# A nanobody interface with bacterial ADP-ribosylation/crystallin J1

The target is bacterial ADP-ribosylation/crystallin J1, or possibly one domain of it: MTAIRPKTTVLYRPIGRKELDLIAESGFLAFPPRLPGQPIFYPVLNESYATQIARDWNTNDAASGFVGFVTRFRVRSAFLARYEVKTVGGSAHQEYWIPAEDLDEFNQNLDGPIEVIAEFLPRGRSA

The starting nanobody is: EVQLQASGGGLVQAGGSLRLSCAASRSLSDFFIMGWYRQAPGKQRELVASISYDGSTNYPDSVKGRFAISRDNAENTVYLQMNSLKPEDTAVYYCNTRKNSYVDFWGQGTQVTVSS

A model of the two together, with the target as the first chain:
């Protein structure tokens, strides 16, 4: 018998070393809480957008540990229906704005593990 | 560690114009996206204009054609030109810069009030 499964949406997030370590501490099941003064969590819809940020921006950022990672994960589409897709900058820069206070519920709506799909080091090297 | 100072708000009649400024304490080349957001009482903060590192701009339909974002890299300043203002544009306006998806910076808001 084939069970009906909830629809999911694939999203991405570029991250640095510290966020990756916290994700790993969760068993790759949750994103960490936002830092004080950061009211929005930004999962993105386009892998190319996440890759651009990880490769070109996280690698130049001390808070990221001068490394960038691209994560990929699935979120239940019914949860995401509360939020609108935002386009920022160019047309390929699509993201959700998840309030920091909703991040626990966001994590409960992840379907499966958070996957690391790319790693970037300074000067354009990729793992 | 990044300071953003927003200014230029005030009271204006419907149909009028204002120009907001956001002065950054660091080079604008350090940020992949800079933007202006607004929040009216009891509402969620919404984007009104963004400009990416490559100069690409984006506007929601509610302000498209009336608002224009620009930047002056020599002055480390991002501007929002607001024309044809309407009472529904009344809000506190914030500037934001994003170094990456993990770290962003917010300025103090500047009040814009549009009277009918």
């Amino acid at each position: 018998m084939t069970a009906i499964r909830p629809k999911t949406t694939v999203l991405y997030r570029p991250i640095g070393r510290k966020e990756l370590d916290l994700i790993a501490e969760s068993g790759f099941l949750a994103f960490p809480p936002r830092l004080p003064g950061q009211p929005i969590f930004y999962p993105v819809l386009n892998e190319s957008y996440a890759t651009q940020i990880a490769r070109d921006w996280n690698t130049n950022d001390a808070a990221s540990g001068f490394v960038g990672f691209v994560t990929r994960f699935r979120v239940r589409s019914a949860f995401l229906a509360r939020y609108e897709v935002k386009t920022v900058g160019g047309s390929a820069h699509q993201e959700y704005w998840i309030p920091a206070e909703d991040l626990d519920e966001f994590n409960q709506n992840l379907d499966g593990p958070i996957e690391v799909i790319a790693e970037f080091l300074p000067r354009g090297r990729s793992a | 560690e990044v300071q953003l100072q927003a200014s230029g708000g005030g009271l204006v009649q419907a149909g009028g114009s204002l120009r907001l400024s956001c002065a950054a304490s660091r080079s604008l080349s350090d940020f992949f996206i800079m933007g202006w957001y607004r929040q009216a009482p009891g509402k969620q903060r919404e984007l009104v204009a963004s400009i990416s590192y490559d100069g690409s701009t984006n506007y929601p339909d509610s302000v498209k054609g009336r608002f224009a974002i620009s930047r002056d890299n020599a002055e480390n300043t991002v501007y929002l030109q607001m024309n044809s203002l309407k009472p529904e544009d009344t809000a506190v306006y914030y500037c934001n810069t994003r170094k990456n998806s993990y770290v962003d910076f917010w300025g103090q808001g500047t009040q814009v009030t549009v009277s009918s």

Residues are numbered sequentially along each chain, without an antibody numbering scheme. The target site combines a helical face bearing Y49, I53 and W57 with loops carrying R34 to Y42, D61, and V88 to W97. All structures and binding effects described here are computed estimates, untested by experiment. Each candidate is built on, and compared with, the best design so far, called the incumbent.

## CDR1 and the start of CDR3

The first swap, I33L, alters a CDR1 residue resting against target V88. The mutation boosts predicted affinity and is kept. Leucine touches the same valine, so the contacts do not explain the gain, though its different branching may fit better.

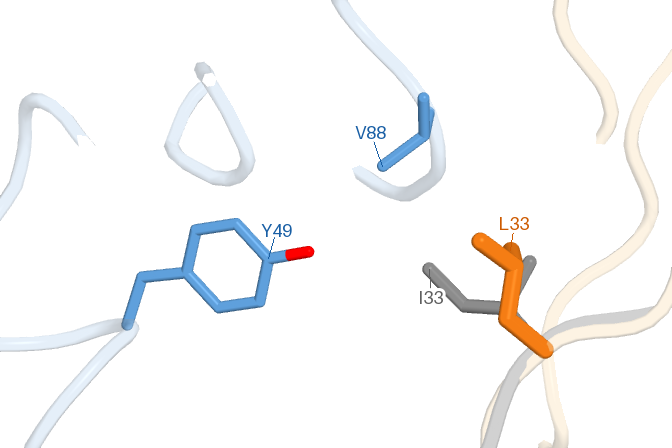
The I33L swap, with the old side chain in gray, the new one in orange, and target Y49 and V88 in blue. Only one of the repeated predictions is pictured each time, with dashes for its possible hydrogen bonds; some don't hold up in repeat predictions, and the text doesn't count them.

In CDR3, S101L replaces a serine that lies against target P14 and hydrogen-bonds through the backbone to R13. Modelled binding is stronger, and this candidate becomes the incumbent. Leucine preserves both contacts and also reaches target Y42, suggesting that a larger nonpolar side chain fills space that serine leaves open.

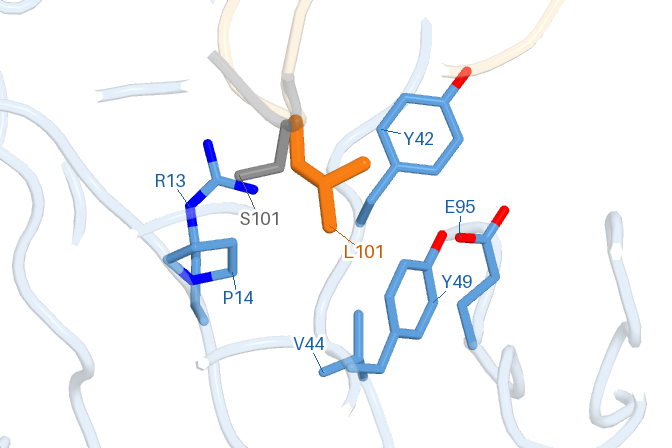
S101L among target R13, P14, Y42, V44, Y49 and E95.

K99Q changes a CDR3 lysine that forms a salt bridge with target D61. The predicted interaction loses strength against the incumbent, so lysine stays. Glutamine still hydrogen-bonds to D61, but probably cannot make up for the lost attraction between opposite charges.

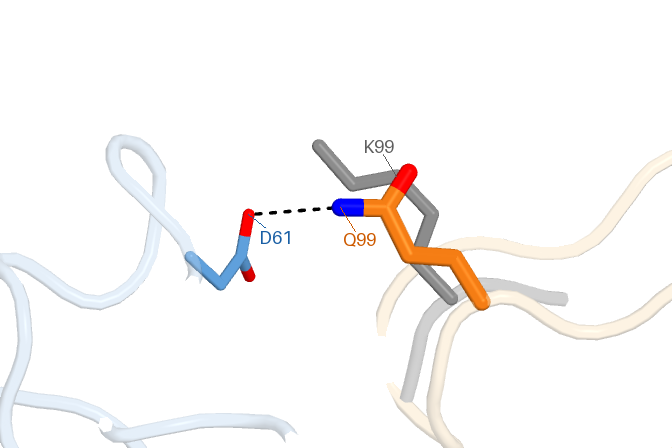
K99Q beside target D61.

R98E replaces the neighbouring arginine, which lies on target Y42 and pairs with E95. Per the model, this swap sharply lowers affinity, and it is discarded. Glutamate gains a hydrogen bond to Y42 but places its negative charge near E95. Turning a salt bridge into a repulsion is the likely cost.

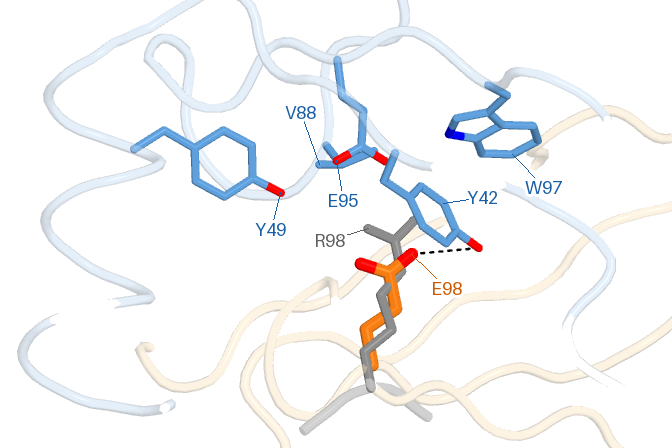
R98E with target Y42, Y49, V88, E95 and W97.

The next candidate combines F32I and L33R in CDR1, where F32 contacts target Y49, I53, W57 and H93, and L33 contacts V88. The pair severely compromises predicted affinity and is dropped. Isoleucine retains only I53 and W57, while arginine trades nonpolar packing for hydrogen bonds to Y49 and the V88 backbone. Poorer hydrophobic coverage is a plausible cause, although the two swaps cannot be judged separately.

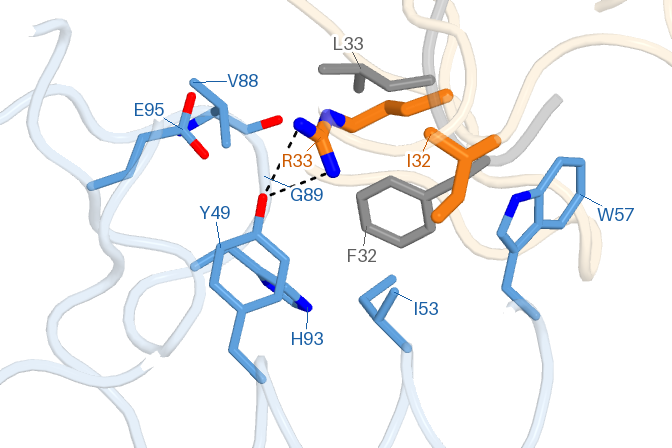
F32I and L33R with target Y49, I53, W57, V88, G89, H93 and E95.

## Around target W57, D61 and L35

N100Q and V103E arrive together in CDR3. The asparagine hydrogen-bonds to target D61, and the valine sits against Q38. Computed binding is about the same, and the incumbent stands. Glutamine maintains the bond to D61, while glutamate only grazes target L35, Q38 and A63. Both swaps may be tolerated, or their effects may cancel.

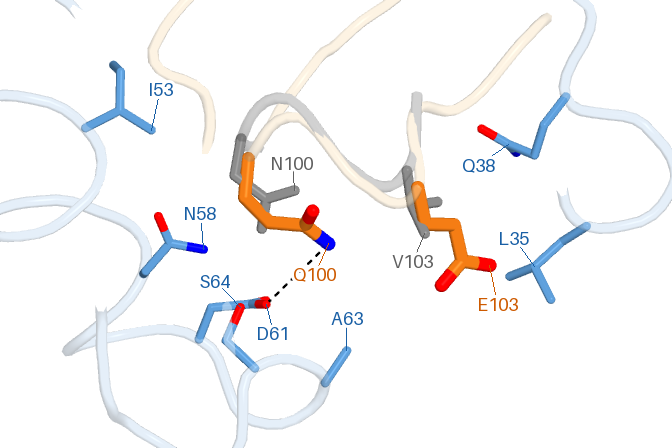
N100Q and V103E with target residues including L35, Q38, D61 and A63.

S29E changes a CDR1 serine in marginal contact with target W57. The modelled interaction roughly keeps the strength of the incumbent, and the swap is not adopted. Glutamate is just as peripheral, which probably explains why its charge matters little.

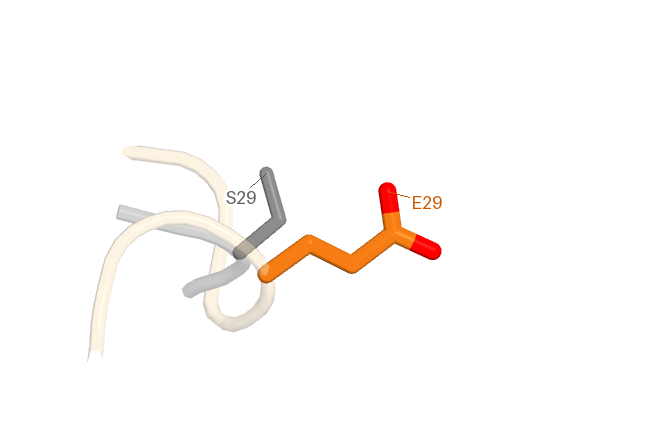
S29E, with no target residue near enough to be drawn.

K99Q returns alongside V103W, replacing the lysine paired with target D61 and the valine against Q38. The model indicates that affinity probably rises, and both swaps enter the incumbent. Q99 again hydrogen-bonds to D61, while W103 spreads over target L35 and A63. Because K99Q alone is unfavourable in the same background, the gain points to tryptophan, whose broad ring plausibly covers nonpolar surface beyond the reach of valine.

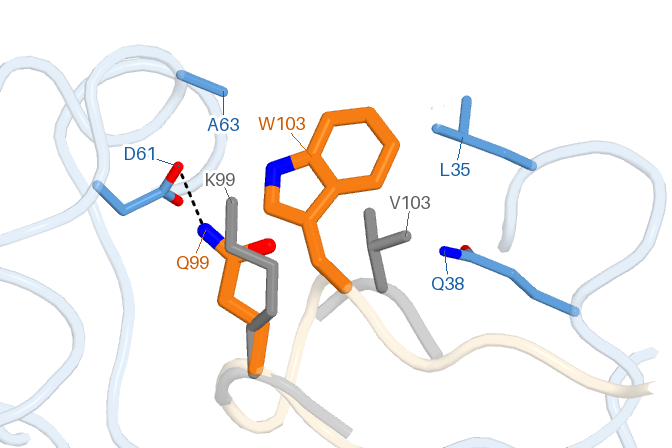
V103W and K99Q with target L35, Q38, D61 and A63.

Y102A shortens a CDR3 residue that contacts target E19 and L35 and makes backbone hydrogen bonds to R34 and Q38. The mutation compromises predicted affinity, so tyrosine remains. Alanine keeps only the bond to R34, and the salt bridge between binder D104 and target R34 also disappears. The ring seems to supply packing and may help position the loop.

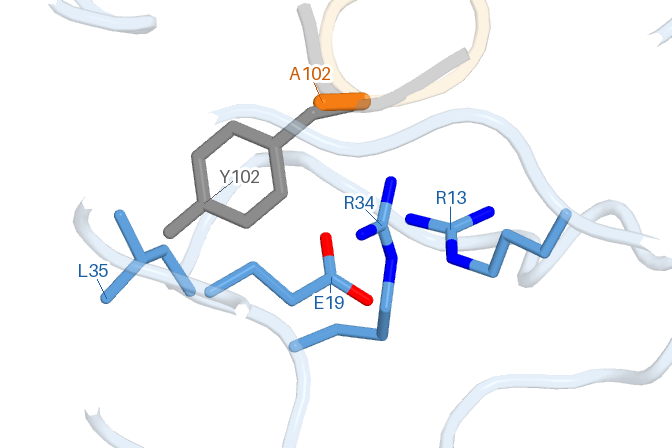
Y102A with target R13, E19, R34 and L35.

Q99N removes a methylene from the glutamine that hydrogen-bonds to target D61. Binding is expected to be weaker, and Q99 is retained. Asparagine still reaches D61, but binder N100 loses its contact with target N58, Y102 its bond to target Q38, and D104 its salt bridge to target R34. Reaching D61 with a shorter side chain may pull the loop out of place.

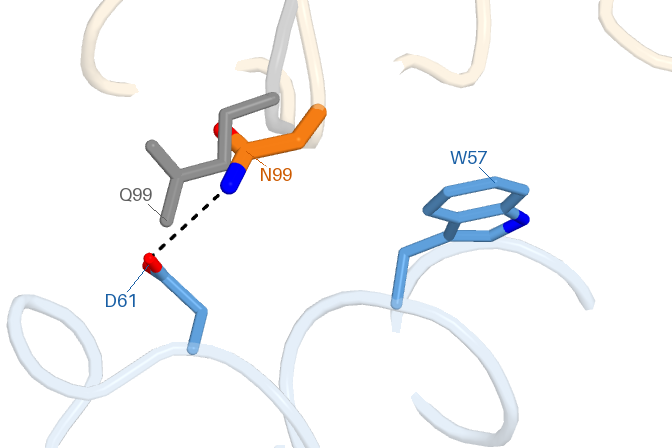
Q99N beside target W57 and D61.

## CDR3 beside target Y42 and Q38

N100Y and D104N are introduced together. N100 hydrogen-bonds to target D61, while D104 pairs with target R34 and both touches and hydrogen-bonds to Y42. The predicted interaction loses much of the incumbent's strength, and neither swap is kept. Y100 lies against target W57 and D61 without the hydrogen bond, and N104 keeps its bond to Y42 but forfeits the salt bridge. This candidate alone cannot show which change matters more.

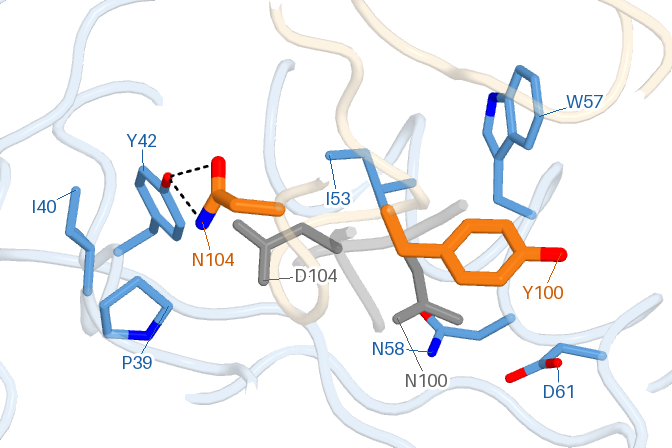
N100Y and D104N with target residues including Y42, W57, N58 and D61.

D104V puts a nonpolar residue in place of that same aspartate, the partner of target R34 and Y42. According to the model, affinity probably improves, and the candidate becomes the incumbent. Valine rests on Y42 and makes a backbone hydrogen bond to target Q38. Farther away, framework Y37 gains contact with target V88 and framework R45 a backbone bond to target K86, while binder L47, S50 and Y53 each lose an interaction. The salt bridge is evidently dispensable, perhaps because it does not repay the cost of stripping water from a carboxylate.

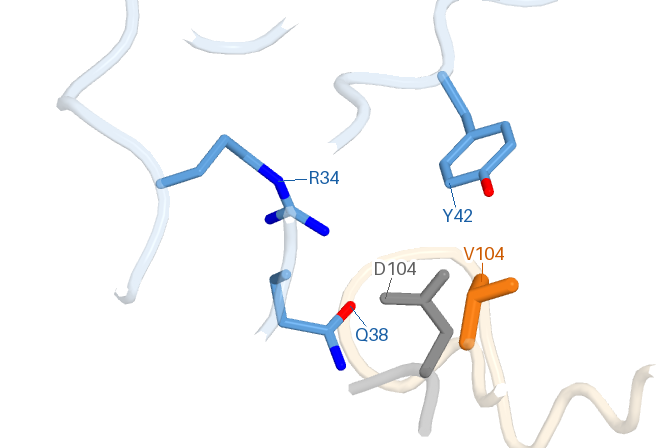
D104V with target R34, Q38 and Y42.

Y102F removes the hydroxyl from a residue that now touches target L35 and bonds through the backbone to R34. The mutation largely spares predicted affinity but is not carried forward. Phenylalanine stays on L35, adds contact with target Q38 and shifts the backbone bond there. Taken with Y102A, this suggests that the ring matters more than its hydroxyl.

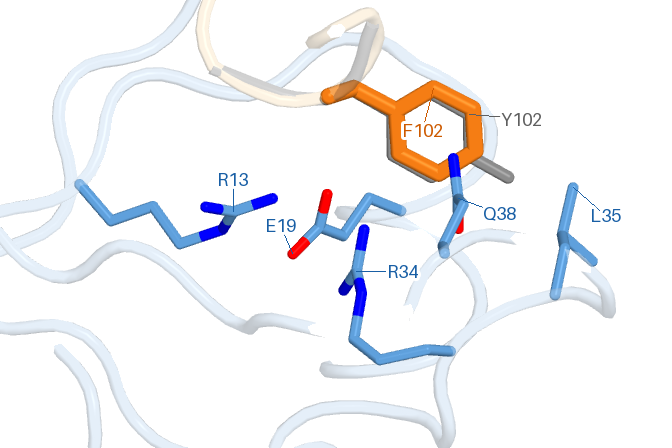
Y102F with target R13, E19, R34, L35 and Q38.

## The helical face and its neighbouring loops

F32Y adds a hydroxyl to the CDR1 ring lying across target Y49, I53 and W57. Modelled binding is essentially unchanged, and F32 stays. Tyrosine preserves the packing and adds a hydrogen bond to Y49, which may merely replace bonds otherwise made with water.

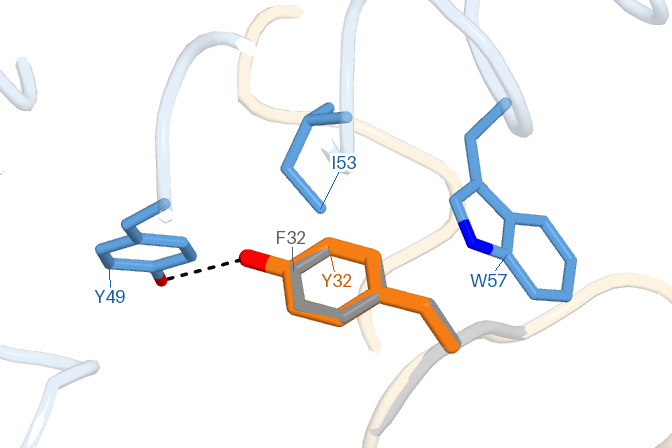
F32Y against target Y49, I53 and W57.

N100Y is now made alone, replacing the asparagine bonded to target D61. The computed interaction is far weaker than the incumbent's, and the swap is rejected. Tyrosine touches D61 and even hydrogen-bonds to it, but binder L101 and Y102 lose their backbone bonds to target R13 and R34, and binder R98 its bond to target Y49. The bulky ring probably displaces CDR3, which could also account for the result with D104N.

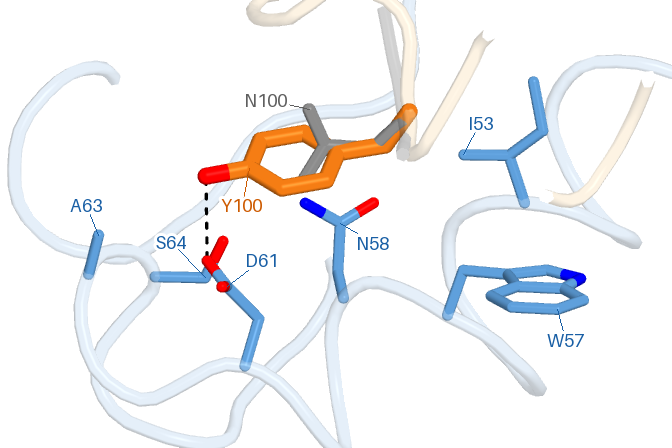
N100Y with target I53, W57, N58, D61, A63 and S64.

V104E places an acid where valine contacts target Y42 and bonds through the backbone to Q38. Per the model, affinity falls steeply, so valine remains. Glutamate touches and hydrogen-bonds to Y42 but makes no salt bridge with target R34. The bond to Q38 is lost, as are the Y37 and R45 framework contacts gained with valine. A poorly compensated charge is the likely burden, consistent with valine also outperforming aspartate.

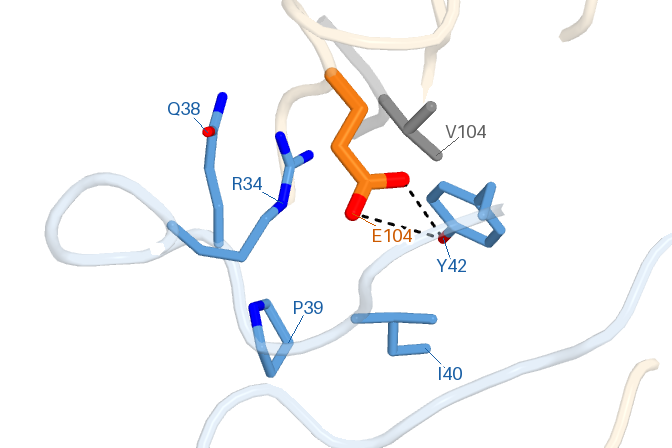
V104E with target R34, Q38, P39, I40 and Y42.

## The assembled interface

The best design overall carries I33L, K99Q, S101L, V103W and D104V. It is predicted to bind far better than the starting nanobody, and its interface is modelled with confidence.

Its sequence is: EVQLQASGGGLVQAGGSLRLSCAASRSLSDFFLMGWYRQAPGKQRELVASISYDGSTNYPDSVKGRFAISRDNAENTVYLQMNSLKPEDTAVYYCNTRQNLYWVFWGQGTQVTVSS

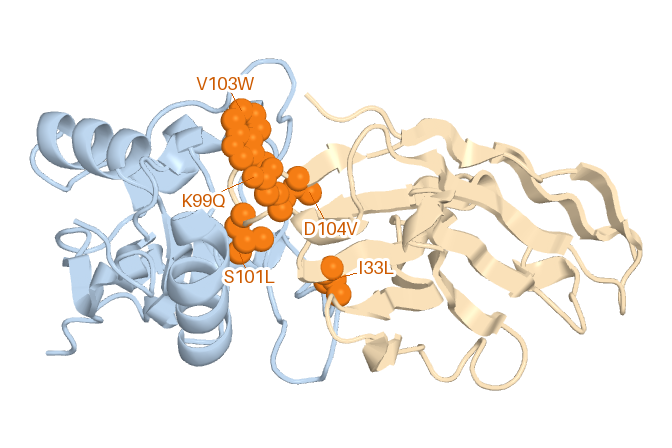
The whole final complex, with the target in pale blue, the binder in pale orange and side chains that differ from the start as orange spheres.

The predictions favour nonpolar coverage around a few polar anchors. In CDR1, this means an aromatic ring at position 32 against target Y49, I53 and W57, and leucine at 33 against V88. Framework Y37, R45, L47 and W106 extend the coverage over target V88 and W97. In CDR3, the preferred residues are leucine at 101 against target P14 and Y42, an aromatic at 102 on L35, tryptophan at 103 over L35 and A63, and valine at 104 on Y42.

The favoured anchors are arginine at 98, paired with target E95, and an amide at 100, bonded to target D61. At 99, glutamine serves alongside W103 and outperforms asparagine, although lysine does better in their only direct comparison. The predictions argue against acids at 98 or 104, tyrosine at 100, loss of the ring at 102, and isoleucine at 32 combined with arginine at 33. A new hydrogen bond is not in itself a predicted gain, especially when it comes at the expense of packing or of the backbone bonds along CDR3.